# Designing a nanobody against translation initiation factor 2 subunit beta

A loop phenylalanine, just beyond a short, charged strand, marks this lysine-rich site on translation initiation factor 2 subunit beta from DPANN archaea. All structures and outcomes here are a model's predictions, plausible but never measured.

Target sequence: MDEYEKFLKRAQDKLPKDRLNKDRFVMPKLSSFIEGNKTVIKNIDDIAKTIRRDANHLIKFMAAELASQGVRSGMIITFIGKFPNSLANKKLEKYVVMFVLCPTCKKPDTTIIKIGRISFIKCEACGAKNPIV

Starting nanobody: QVKLQESGGGLVQPGESLTLSCAVSVRLSSIILAGWYRQAPGKQREMVASILSDGSATYLDSVKGRFTVSRDNTKNTVKLQMNSLKPEDTAIYYCNAIRFREGYRYNYWGQGTQVTVSS

Predicted structure:
Amino acid sequence: MDEYEKFLKRAQDKLPKDRLNKDRFVMPKLSSFIEGNKTVIKNIDDIAKTIRRDANHLIKFMAAELASQGVRSGMIITFIGKFPNSLANKKLEKYVVMFVLCPTCKKPDTTIIKIGRISFIKCEACGAKNPIV
Amino acid sequence: QVKLQESGGGLVQPGESLTLSCAVSVRLSSIILAGWYRQAPGKQREMVASILSDGSATYLDSVKGRFTVSRDNTKNTVKLQMNSLKPEDTAIYYCNAIRFREGYRYNYWGQGTQVTVSS
């Protein structure tokens, strides 16, 4: 084992052994059904409350990901197009990873703040501020 | 249970390239977010690159255009292509993976691989 390899082993041994971090987290699920050429979601506001996000921000994200337009009527959001519930929930999972999980510590205890024209994910657990691109 | 094993680190000259590889012990399709972090001596660990299951990637500003992260679901690997390496890229590089399963969020880390760029 050469000196370089010995150095690498010593550096690795000095690091925190945080190889697994497991926290209870229930991924929210959309309740959706197809009606004609449209997809109807009734629980978008409950989901937004659970993840502590603005429902309109979530709706705009979903519209972009489904390449569709979302029309709100009370608590009901309707997207033009026939989208299976599994597809809609995959897009919701992407939203949570992109906007709810802290990029630094991966905990979901975050809020979105705006400084000037740039939005940031502010983590209440580790204090990090990460820009949203 | 899930193991992340990094490889491909080493000692290189400025301007050279390295490819880091991270072998994942479960189907990579079950990993919603994977990525690479680095930590230099005396500094805080920082995200270098991340990649979603749909291929969308995000990069640290200082490595944009030089580094490329990718997923190979067939080989169950996450790779980091590092081009135009600089002395300031010297660090231990860690693979990271996030998985949601059965009411839990799992955050996996590898053991790290050293990248050293001579000054």

Each design alters the current lead, initially this nanobody. Numbering is sequential along each chain.

## Design 1

Binder Ser56, in CDR2, grazes target Lys94. How does p.Ser56Asp affect the favourability of binding?

It is predicted to be about the same, so the current lead stays. Asp56 forms a salt bridge with Lys94, perhaps offset by the cost of shedding water.

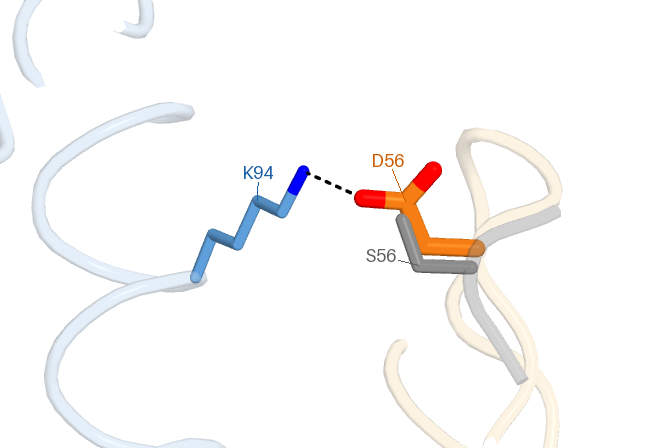
The p.Ser56Asp replacement, old side chain gray and new orange, with target Lys94 in blue. These views use one predicted model apiece and draw its polar contacts as dashes; a bond that most other predictions lack is treated as absent in the text.

## Design 2

Binder Gly103, in CDR3, shares a backbone hydrogen bond with target Phe25. How would a binder carrying p.Gly103Asn fare?

Likely on par with the current lead, which stays. Asn103 keeps the bond and touches target Val26, suggesting that glycine is dispensable.

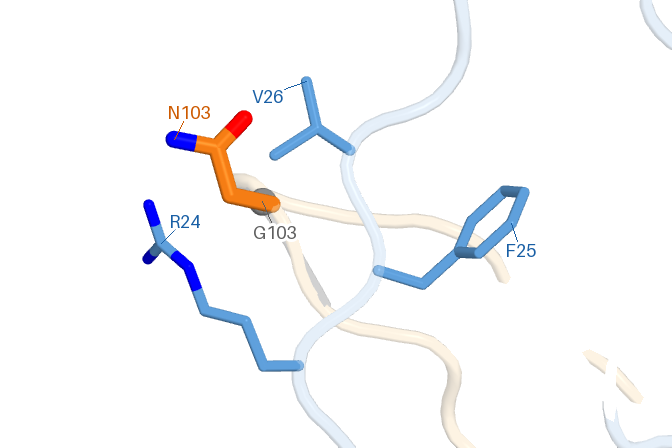
The p.Gly103Asn replacement with target Arg24, Phe25 and Val26.

## Design 3

Binder Asp54, in CDR2, lies near target Glu65 and both packs and pairs with target Lys94. What does p.Asp54Glu do to the complex?

It is predicted to weaken it. Glu54 keeps the salt bridge but loses the packing, so the longer acid probably fits less snugly.

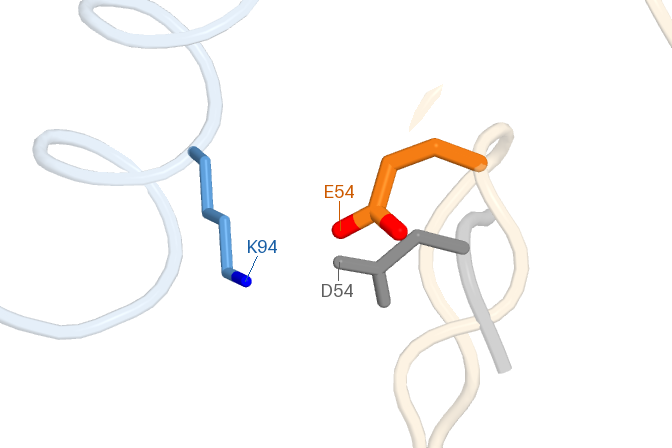
The p.Asp54Glu replacement with target Lys94.

## Design 4

Binder Leu52 (CDR2) touches target Lys94, Val97 and Met98; binder Phe100 (CDR3) touches target Phe25, Met27, Val97 and Leu101. Where does p.Leu52Phe/p.Phe100Gly land?

Far below the current lead in the model, with no reliable placement. Stripping the ring from position 100 plausibly empties a hydrophobic patch, though this pair alone cannot assign blame.

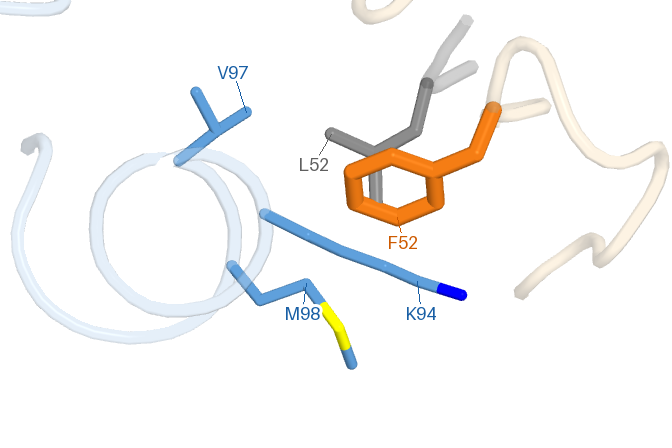
The p.Leu52Phe replacement with target Lys94, Val97 and Met98.

## Design 5

Binder Ile32 (CDR1) rests against target Val97, and binder Gly103 bonds to target Phe25. Does p.Ile32Phe/p.Gly103Arg favour or disfavour binding?

It is expected to disfavour binding strongly. No dependable arrangement emerges; either larger side chain might crowd the interface.

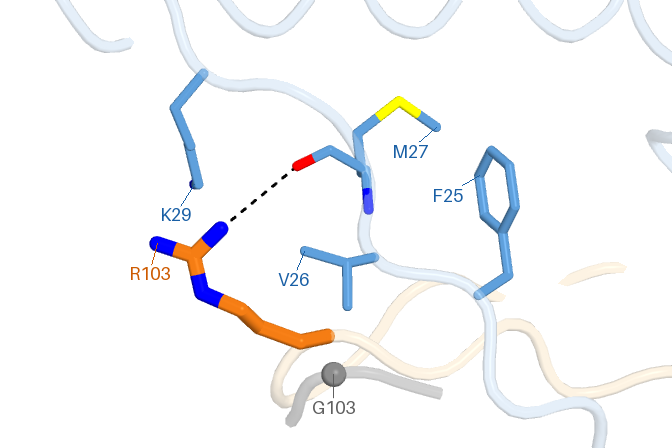
The p.Gly103Arg replacement with target Phe25, Val26, Met27 and Lys29.

## Design 6

In CDR3, Tyr104 lies along target Lys22, Asp23 and Arg24, while binder Arg105 salt-bridges Asp23 and touches target Phe25, Leu101 and Lys106. How does p.Tyr104Glu/p.Arg105Tyr affect the favourability of binding?

It drops sharply in the prediction, leaving the geometry uncertain. Losing aromatic packing, the salt bridge or both may be responsible.

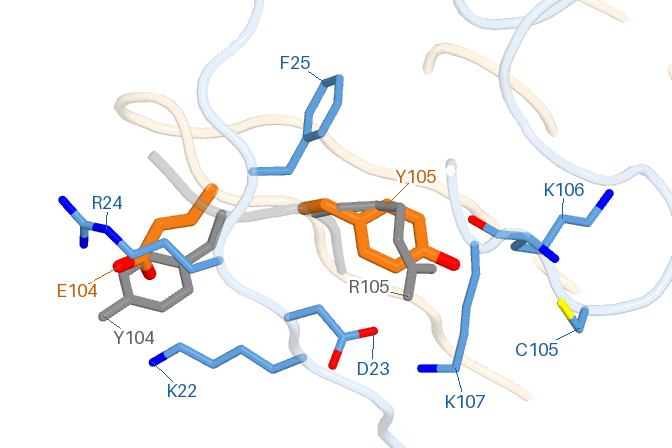
The p.Tyr104Glu/p.Arg105Tyr variant laid onto the earlier pose, near target Asp23, Phe25 and Lys106.

## Design 7

Binder Asn107 (CDR3) touches target Asn21 and Lys106, sharing a backbone hydrogen bond with the former. How would a binder carrying p.Asn107Met fare?

Likely worse than the current lead. Met107 retains only Lys106, and the binder shifts, its Gly103 bonding to target Met27 instead of Phe25. Asparagine may help keep CDR3 in register.

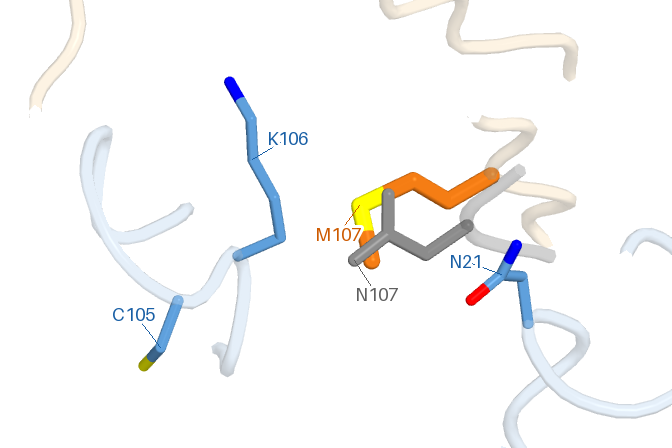
The p.Asn107Met replacement with target Asn21, Cys105 and Lys106.

## Design 8

Binder Leu33 (CDR1) contacts target Val97. What does p.Leu33Phe do to the complex?

It is predicted to strengthen it, and this becomes the current lead. Phe33 reaches both Val97 and target Lys106, so the ring probably fills space that leucine leaves open.

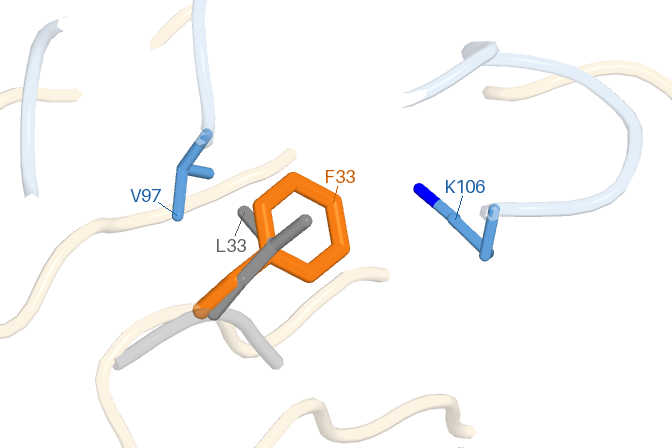
The p.Leu33Phe replacement with target Val97 and Lys106.

## Design 9

Binder Tyr104 and Arg105 line the target strand, with the arginine salt-bridged to target Asp23. Where does p.Tyr104Trp/p.Arg105Val land?

Far below the current lead in predicted binding. The binder shifts, setting Trp104 against target Arg24, Phe25 and Val26, and Val105 against target Phe25 and Met27. Losing the salt bridge may let CDR3 slide, but neither replacement is isolated.

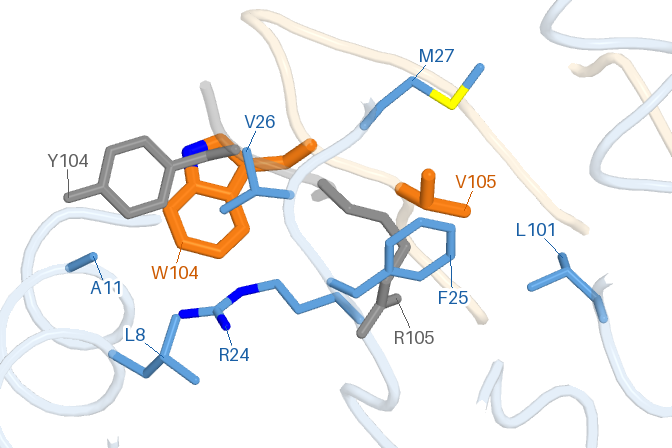
The p.Tyr104Trp/p.Arg105Val replacements with target Arg24, Phe25, Val26 and Met27.

## Design 10

Binder Leu52 now touches target Lys94 and Met98. Does p.Leu52Phe alone favour or disfavour binding?

It favours binding in the model and is carried forward. Phe52 keeps both contacts and adds target Val97, probably covering the helix more fully. This implicates p.Phe100Gly in Design 4, although position 33 differs there.

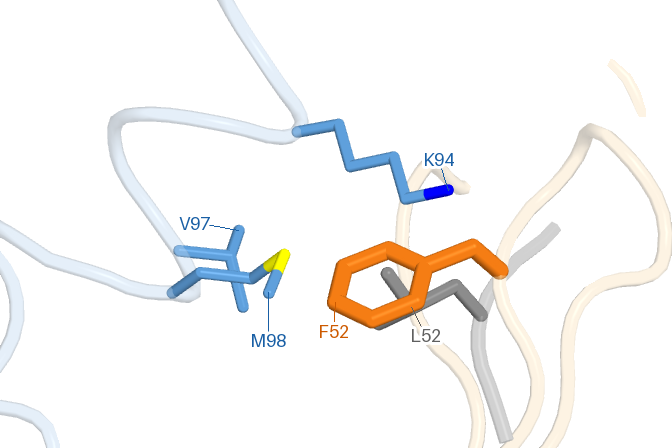
The p.Leu52Phe replacement with target Lys94, Val97 and Met98.

## Design 11

Binder Asp54 now salt-bridges target Lys91 and Lys94. How does p.Asp54Gln affect the favourability of binding?

It is computed to fall steeply, with no trustworthy placement. Glutamine is neutral and longer than aspartate; together with the glutamate result, this suggests that both charge and length matter.

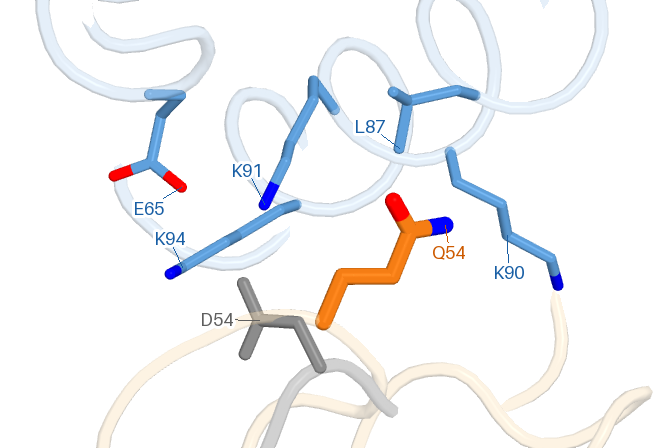
The p.Asp54Gln variant laid onto the earlier pose, near target Glu65, Lys91 and Lys94.

## Design 12

Binder Phe33 touches target Val97, and binder Ser56 hydrogen-bonds to target Lys94. How would a binder carrying p.Phe33Tyr/p.Ser56Asp fare?

Likely better, and both replacements enter the current lead. Tyr33 stays on Val97, while Asp56 packs and forms a salt bridge with Lys94 despite nearby target Glu65. Asp56 makes little difference in Design 1, so the gain could reflect tyrosine, the changed surroundings or both.

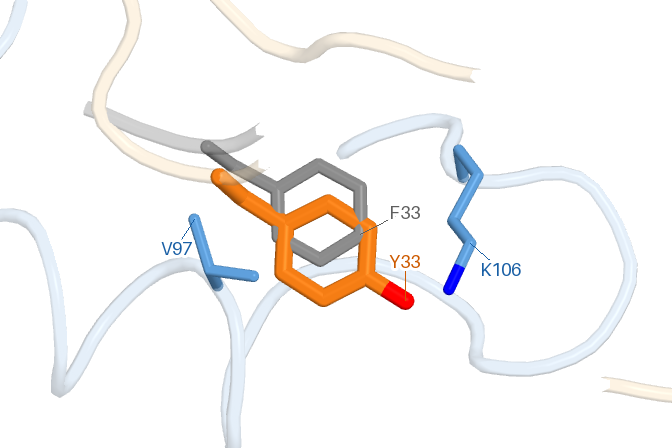
The p.Phe33Tyr replacement with target Val97 and Lys106.

## Design 13

Binder Asn96 (CDR3) only brushes target Lys106. What does p.Asn96Asp do to the complex?

Nothing notable is predicted, and it is not kept. Asp96 makes no lasting target contact, so its charge probably goes unused.

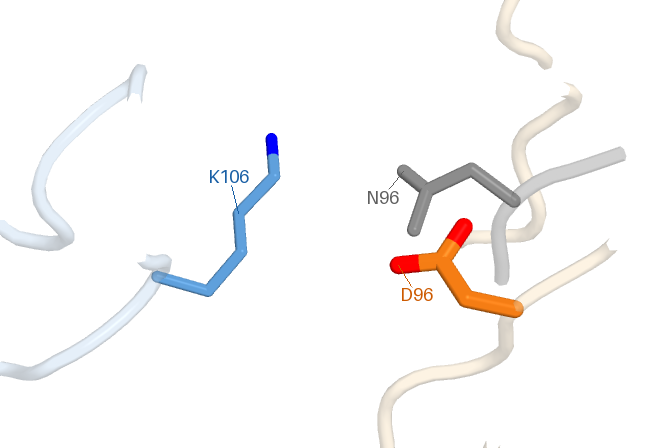
The p.Asn96Asp replacement with target Lys106.

## Design 14

Binder Ile32 now touches target Glu93, Lys94 and Val97, while binder Arg105 engages target Asp23, Leu101 and Lys106. Where does p.Ile32Lys/p.Arg105Lys land?

Far below the current lead in the prediction. Lys105 preserves arginine's main contacts, whereas Lys32 trades its packing for a salt bridge with Glu93. That makes position 32 the likelier cause, though neither replacement is tested alone.

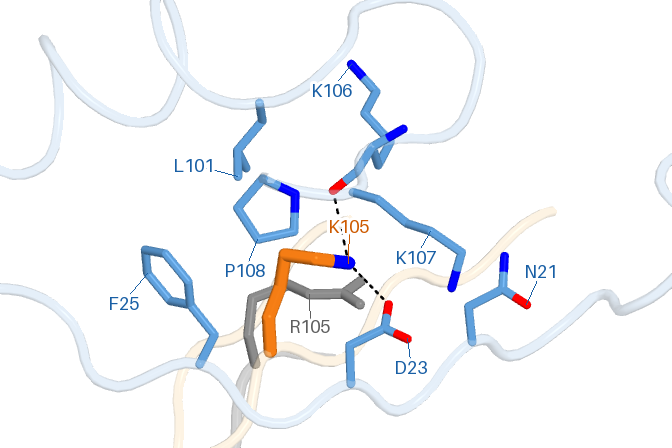
The p.Arg105Lys replacement, old binder laid onto the new pose, near target Asp23, Phe25, Leu101 and Lys106.

## Design 15

Binder Phe52 covers target Lys94, Val97 and Met98, and binder Tyr104 lines the target strand. Does p.Phe52Val/p.Tyr104His favour or disfavour binding?

It is predicted to disfavour binding heavily, and the arrangement is unresolved. Both side chains shrink, so either may lose useful packing.

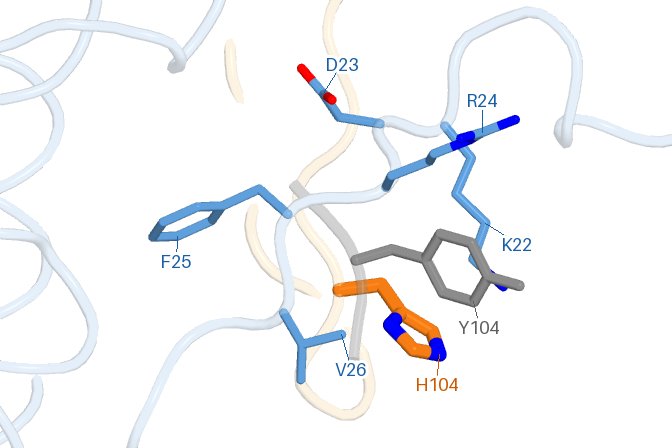
The p.Tyr104His replacement with target Lys22 through Val26.

## What the target wants

The overall best is Design 12, carrying p.Leu33Tyr/p.Leu52Phe/p.Ser56Asp relative to the start. It is predicted to bind far better, with a confidently modelled interface.

Final sequence: QVKLQESGGGLVQPGESLTLSCAVSVRLSSIIYAGWYRQAPGKQREMVASIFSDGDATYLDSVKGRFTVSRDNTKNTVKLQMNSLKPEDTAIYYCNAIRFREGYRYNYWGQGTQVTVSS

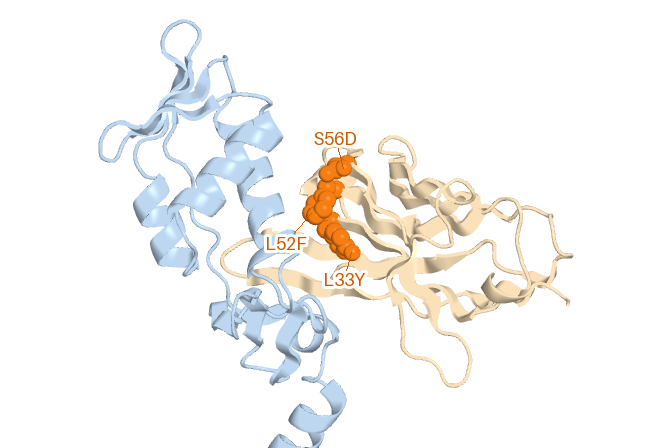
The final complex, target pale blue and binder pale orange, with side chains that differ from the start as orange spheres.

Against the target helix bearing Val97 and Met98, the predictions favour aromatic rings at binder positions 33 and 52, and probably isoleucine at 32. Target Lys91 and Lys94 suit a short acid at binder position 54. A second acid at 56 fits, although its own benefit is unproven.

Along the target strand and the loop holding Phe25, the predictions favour preserving CDR3 and its backbone hydrogen bonds. That means keeping binder Asn107 and, on evidence from paired replacements only, aromatic Phe100 and Tyr104 and positively charged Arg105.

They disfavour lengthening or neutralising binder Asp54, placing methionine at 107, and combinations that give up hydrophobic packing or the salt bridge to target Asp23.